Sequence changes in a nanobody against a Dehalococcoides XRE family regulator

The target is an XRE family transcriptional regulator from Dehalococcoides: MSANATIVVMNNITVANNLLSALINLQDDLKLSNTAFAAKLGINRQLWQMTKSGIRPIHLTILKAVIRNFPQLIPEVIVHMSIKDGNETN

The starting nanobody, numbered sequentially along its chain: DVQLQASGGGSVQAGGSLRLSCVASQNLFSFIIVGWYRQVPGSQRERVALIDGDEAKYAGSVEGRFTISRDNAKNSIYLQMNNLKPEDSAVYYCRARAASAYWGQGTQVTVSS

Here is the predicted structure of the unmutated complex.
Amino acid sequence: MSANATIVVMNNITVANNLLSALINLQDDLKLSNTAFAAKLGINRQLWQMTKSGIRPIHLTILKAVIRNFPQLIPEVIVHMSIKDGNETN
Amino acid sequence: DVQLQASGGGSVQAGGSLRLSCVASQNLFSFIIVGWYRQVPGSQRERVALIDGDEAKYAGSVEGRFTISRDNAKNSIYLQMNNLKPEDSAVYYCRARAASAYWGQGTQVTVSS
């Protein structure tokens, strides 16, 4: 069971279904390496690795890839894009 | 609130067949992955088969004997199990994932020698 995303593993973001958590959980569910999951999204492996680490915000390239490849996550993309820059941790 | 209702389990002799069904409360197009897992008491739940988009994937121990399918019109996921062996005896759970994952309640399969 990959329930860690629901235990507030994200810093100040407590929403269980945020886009990054959903993608990480999907990768885990499919048992895909970073290389294979990046290929499934049609993106660069290093871009996916950097995004997973939390070092950088989710790049527009990934948002577009999610819309194309996982339209079931479009609500999560919309929520992600509606969050204003400069939350409490800024 | 996604609900999954699994059925079709039962007792069968080795070499026999069973077909499991799982009806979802939502359109199956809402999910990225649908699949079947199984669990023997005292063991962890293991993946048996899944559909990822249009591609079916199987555990090695069931490949060639089990077939997963979906009927989008009936919001149903199926597992056709042929040439059943005693080691296939388990509780079988359907599962569906989008942003979150949802489990059915399970259906018992018992295969006698």

Every structure and binding outcome here is computed, not measured.

1. Is Phe31→Gln + Arg97→Asn harmful or helpful? Very harmful, the prediction says. In the starting design, our first incumbent, CDR1's Phe31 hydrogen-bonds through backbone to target Gln72, while CDR3's Arg97 lies against target Asn25, Leu26 and Asp29, forming a salt bridge with the last. The variant finds no convincing placement. Short, neutral asparagine cannot make that bridge, though either substitution could be responsible.

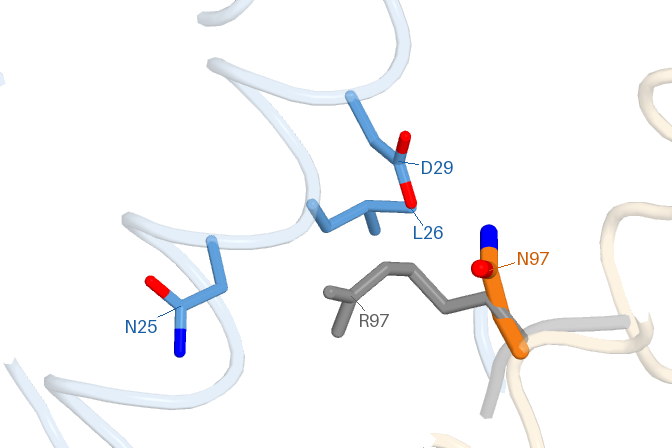
Arg97→Asn overlaid on the incumbent's pose near target Asn25, Leu26 and Asp29, with the old side chain gray, the new orange and target residues blue. Only one of the repeated predictions is pictured each time, with dashes for its possible hydrogen bonds; a bond that most other predictions lack is treated as absent in the text.

2. What would you expect from Val34→Leu? Stronger binding, by prediction, and this becomes the incumbent. Neither side chain at this CDR1 position steadily touches the target, so contacts don't explain the gain. The larger leucine may help support the loop.

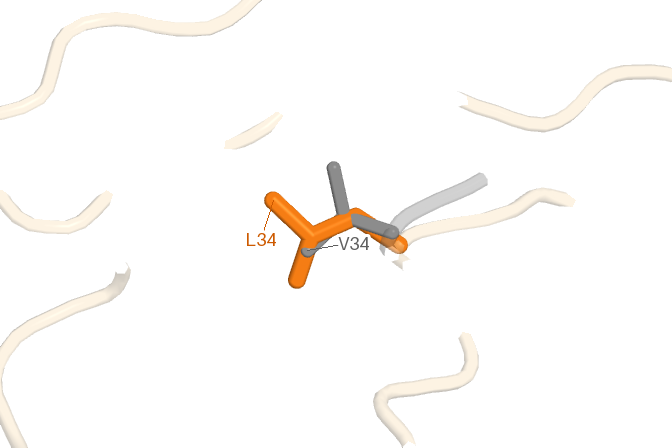
Val34→Leu, with no target residue close enough to draw.

3. Would Phe31→Tyr + Ala99→Val be worth keeping? No, predicted binding drops sharply. Tyr31 retains the backbone hydrogen bond to target Gln72, but CDR3's position 99 moves from target Glu76 to Leu73. The nanobody shifts, and its Phe29 loses its own bond to Gln72. Added bulk at either position may be displacing it.

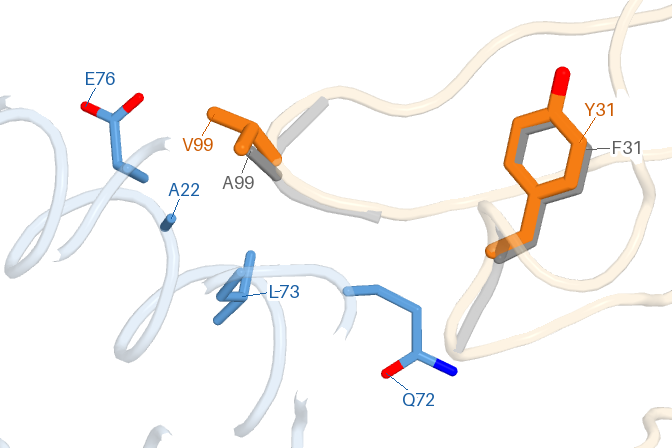
Phe31→Tyr and Ala99→Val with target Ala22, Gln72, Leu73 and Glu76.

4. Does Ser30→Thr + Arg95→Lys hurt or help? Neither, in the model, so the incumbent stays. CDR1's position 30 only grazes target Gln72 either way. In CDR3, Lys95 preserves the arginine's salt bridge to target Asp29, suggesting that either positive side chain can serve.

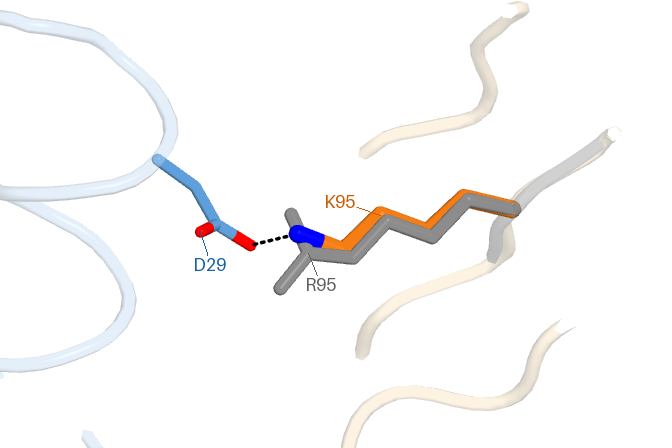
Arg95→Lys beside target Asp29, with the old binder overlaid on the new pose.

5. What should Arg97→Ile do? Expect much weaker binding, with no reliable docking predicted. This lone substitution isolates the importance of the binder's Arg97. Isoleucine is hydrophobic, but it lacks the charge to pair with target Asp29 and probably the reach to cover Asn25 and Leu26 as arginine does.

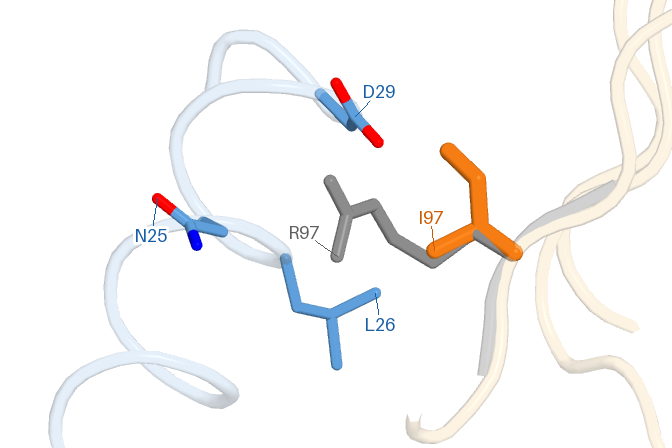
Arg97→Ile overlaid on the incumbent's pose near target Asn25, Leu26 and Asp29.

6. Is Asp52→Gly + Arg95→Phe worth adopting? No, modelled binding falls steeply and the placement becomes uncertain. In the incumbent, CDR2's Asp52 touches target Leu30 and pairs with Lys40, while Arg95 pairs with target Asp29. Glycine and phenylalanine can form neither salt bridge, and we cannot tell which change costs more.

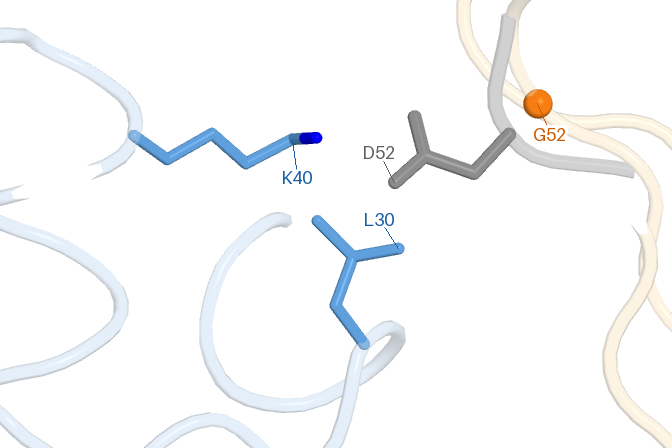
Asp52→Gly overlaid on the incumbent's pose near target Leu30 and Lys40.

7. Is Phe31→Leu + Ile32→Tyr harmful or helpful? Decidedly harmful, by prediction, with no dependable complex emerging. CDR1's Ile32 nestles among target Leu26, Phe70, Gln72 and Leu73, a mostly hydrophobic patch. Tyrosine may be too large for it, although replacing Phe31 could also disturb the backbone bond to Gln72.

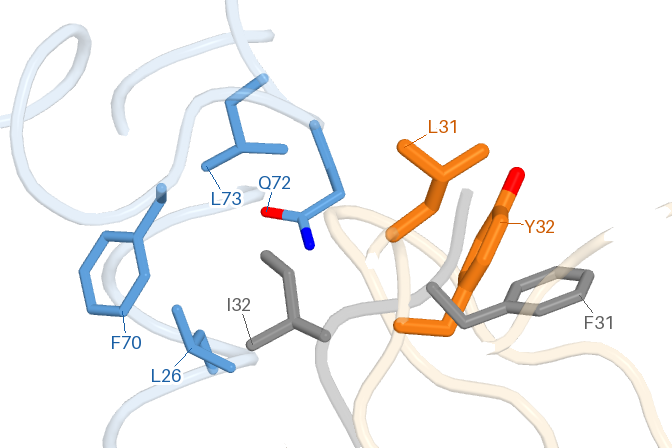
Phe31→Leu and Ile32→Tyr overlaid on the incumbent's pose near target Leu26, Phe70, Gln72 and Leu73.

8. What would you expect from Ser30→Asn + Ile32→Leu? Weaker binding is predicted. Asn30 brushes target Gln72 as serine does, and Leu32 meets the same target residues as isoleucine, so the contacts offer no clear explanation. The patch may prefer isoleucine's branching, or asparagine may alter the loop.

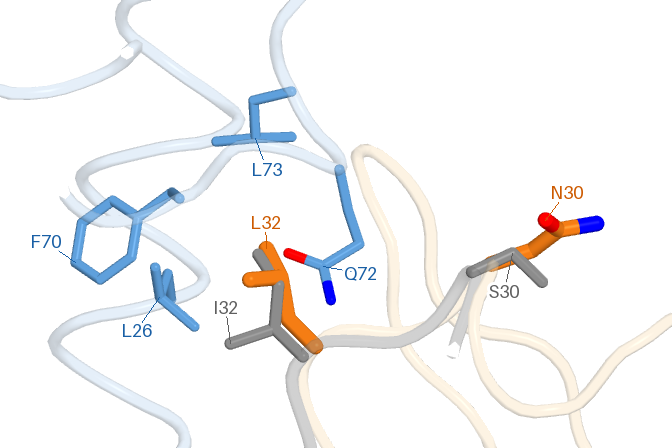
Ser30→Asn and Ile32→Leu with target Leu26, Phe70, Gln72 and Leu73.

9. Would Ser30→Asp + Asp52→Phe be worth keeping? Yes, computed binding improves, and both enter the incumbent. The binder's Asp30 still only skims target Gln72. Phe52 gives up the salt bridge to target Lys40 but rests against Leu30, Lys40 and now Phe70. Covering that largely nonpolar surface plausibly outweighs the lost charge pair, though Asp30 may contribute.

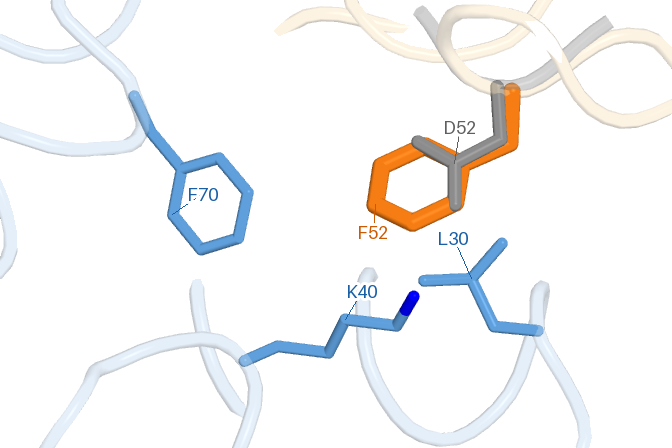
Asp52→Phe with target Leu30, Lys40 and Phe70.

10. Does Ile33→Val + Arg97→Leu hurt or help? It hurts badly, according to the model. CDR1's Ile33 spans target Leu26, Asp29 and Leu30, whereas the shorter valine reaches only Leu30. Leu97 still touches target Leu26 and Asp29 but loses Asn25 and the salt bridge. A new hydrogen bond from binder Tyr37 to Asp29 apparently cannot compensate.

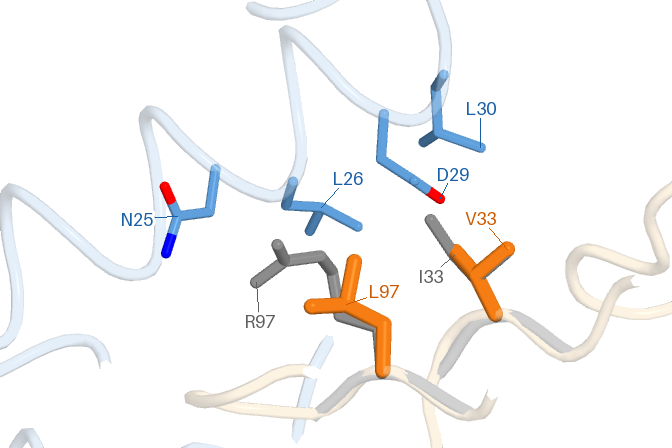
Ile33→Val and Arg97→Leu near target Asn25, Leu26, Asp29 and Leu30, with the old binder overlaid on the new pose.

11. What should Leu34→Ile + Phe52→Asp do? Expect weaker binding, the prediction says. Position 34 remains without a steady contact. Asp52 regains the salt bridge to target Lys40 but loses Phe70, and the binder's Ile33 slips off target Asp29. This fits a preference for the ring at 52, although Ile34 may share the blame.

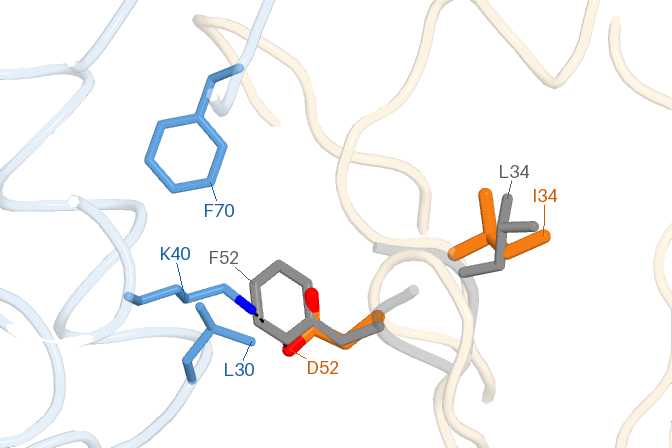
Leu34→Ile and Phe52→Asp with target Leu30, Lys40 and Phe70.

12. Is Phe29→His + Phe52→Glu worth adopting? No, predicted binding declines. CDR1's His29 keeps the backbone bond to target Gln72. Glu52 touches target Leu30 and pairs with Lys40, but like aspartate it misses Phe70. That is the likelier cause, though the two substitutions are not separated.

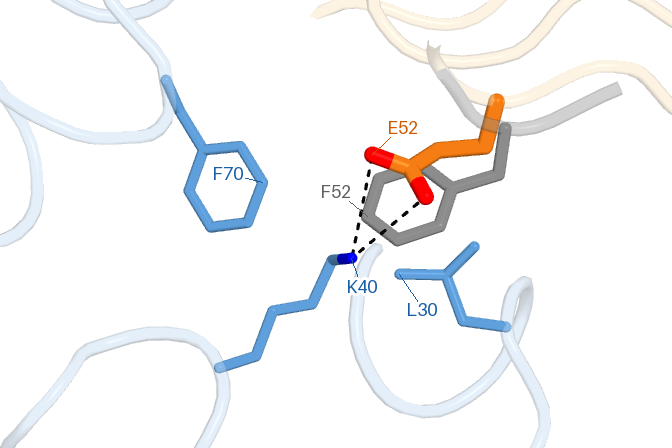
Phe52→Glu with target Leu30, Lys40 and Phe70.

13. Is Ser100→Arg harmful or helpful? Neither, as modelled, and the incumbent keeps serine. Neither residue at this CDR3 position makes a lasting contact with the target, so the added charge seems to find no partner.

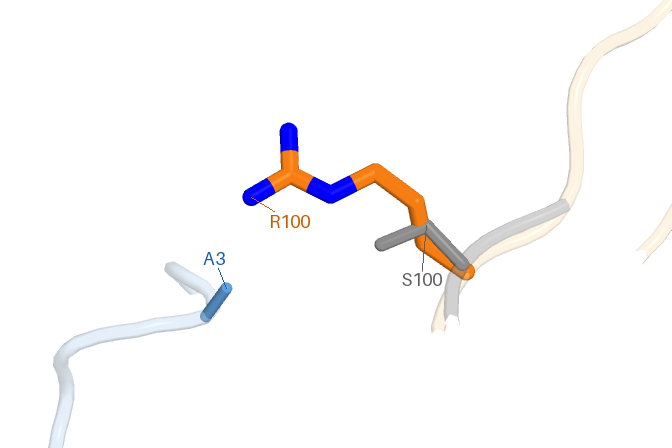
Ser100→Arg with target Ala3.

14. What would you expect from Phe29→Asp? Roughly unchanged binding is predicted, so the incumbent stands. The binder's new aspartate keeps the backbone hydrogen bond to target Gln72. Since a small acid can replace an aromatic ring, this contact appears to depend little on the side chain.

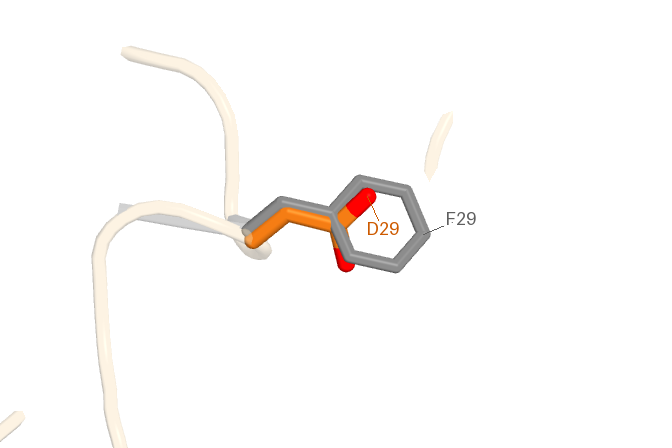
Phe29→Asp with the old binder overlaid on the new pose and no target residue close enough to draw.

15. Would Ala56→Leu + Lys57→Ile be worth keeping? Yes, modelled binding improves, and both CDR2 substitutions join the incumbent. Position 56 has no steady contact before or after. Lys57's hydrogen bond to the backbone of target Leu30 gives way to a faint touch from isoleucine, while the binder's framework Arg47 gains a bond to that backbone. The handover may help, but neither substitution can claim the gain alone.

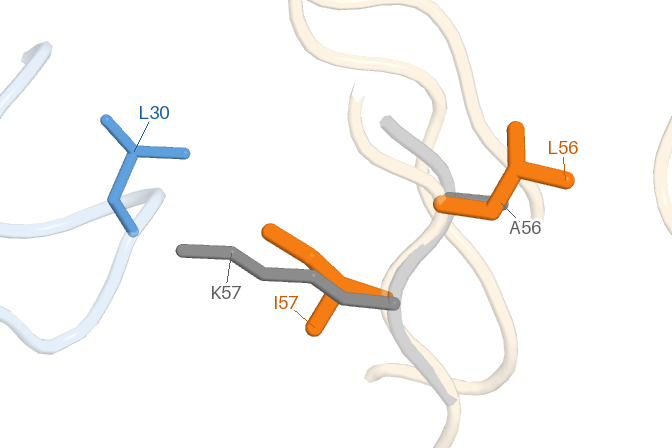
Ala56→Leu and Lys57→Ile near target Leu30, with the old binder overlaid on the new pose.

16. Does Ile32→Trp + Phe52→Val hurt or help? It hurts severely in the prediction, leaving no trustworthy docking. Tryptophan probably crowds the place Ile32 occupies among target Leu26, Phe70, Gln72 and Leu73. Valine may be too short to span target Leu30, Lys40 and Phe70 as Phe52 does. Either could account for the loss.

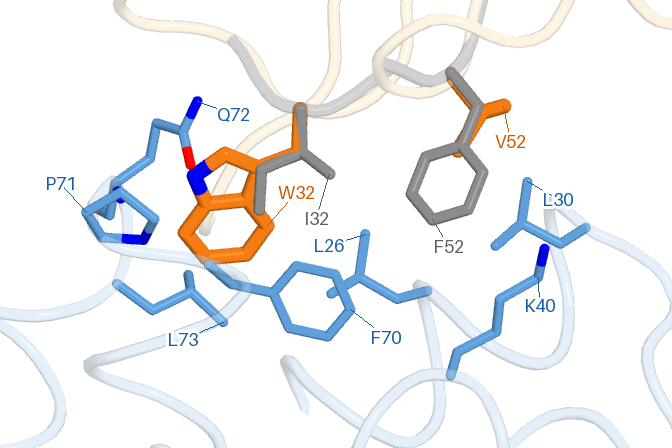
Ile32→Trp and Phe52→Val overlaid on the incumbent's pose near target Leu26, Leu30, Lys40, Phe70, Pro71, Gln72 and Leu73.

The best design overall comes from round 15 and carries Ser30→Asp + Val34→Leu + Asp52→Phe + Ala56→Leu + Lys57→Ile. It is predicted to bind far better than the start, with a confidently modelled interface.

Its sequence: DVQLQASGGGSVQAGGSLRLSCVASQNLFDFIILGWYRQVPGSQRERVALIFGDELIYAGSVEGRFTISRDNAKNSIYLQMNNLKPEDSAVYYCRARAASAYWGQGTQVTVSS

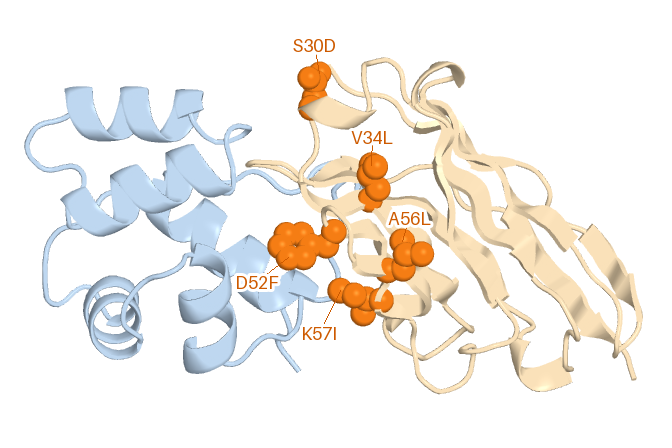
The final complex, with the target pale blue, the binder pale orange and side chains that differ from the start as orange spheres.

The predictions favor positive charge around the target's helical Asp29: arginine at binder position 97, and arginine or lysine at 95. Beside that, they favor well-fitted hydrophobic side chains, with Ile32 in the target's Leu26, Phe70 and Leu73 patch, Ile33 across Leu26 and Leu30, and Phe52 against Leu30, Lys40 and Phe70. Target Lys40 still has a salt bridge in the final model, from the binder's Glu55.

Backbone hydrogen bonds hold the edges, from binder residues 29 and 31 to target Gln72 and from the binder's Arg47 to target Asp29 and Leu30. Binder Leu34 and the Leu56 and Ile57 pair are favored despite little direct contact, while positions 29 and 100 look tolerant.

Above all, the predictions argue against replacing the binder's Arg97 with a neutral residue. Large aromatics at 32, acids or small residues at 52, a shorter residue at 33 and changes at 31 or 99 also look risky, though each was tried only alongside another substitution.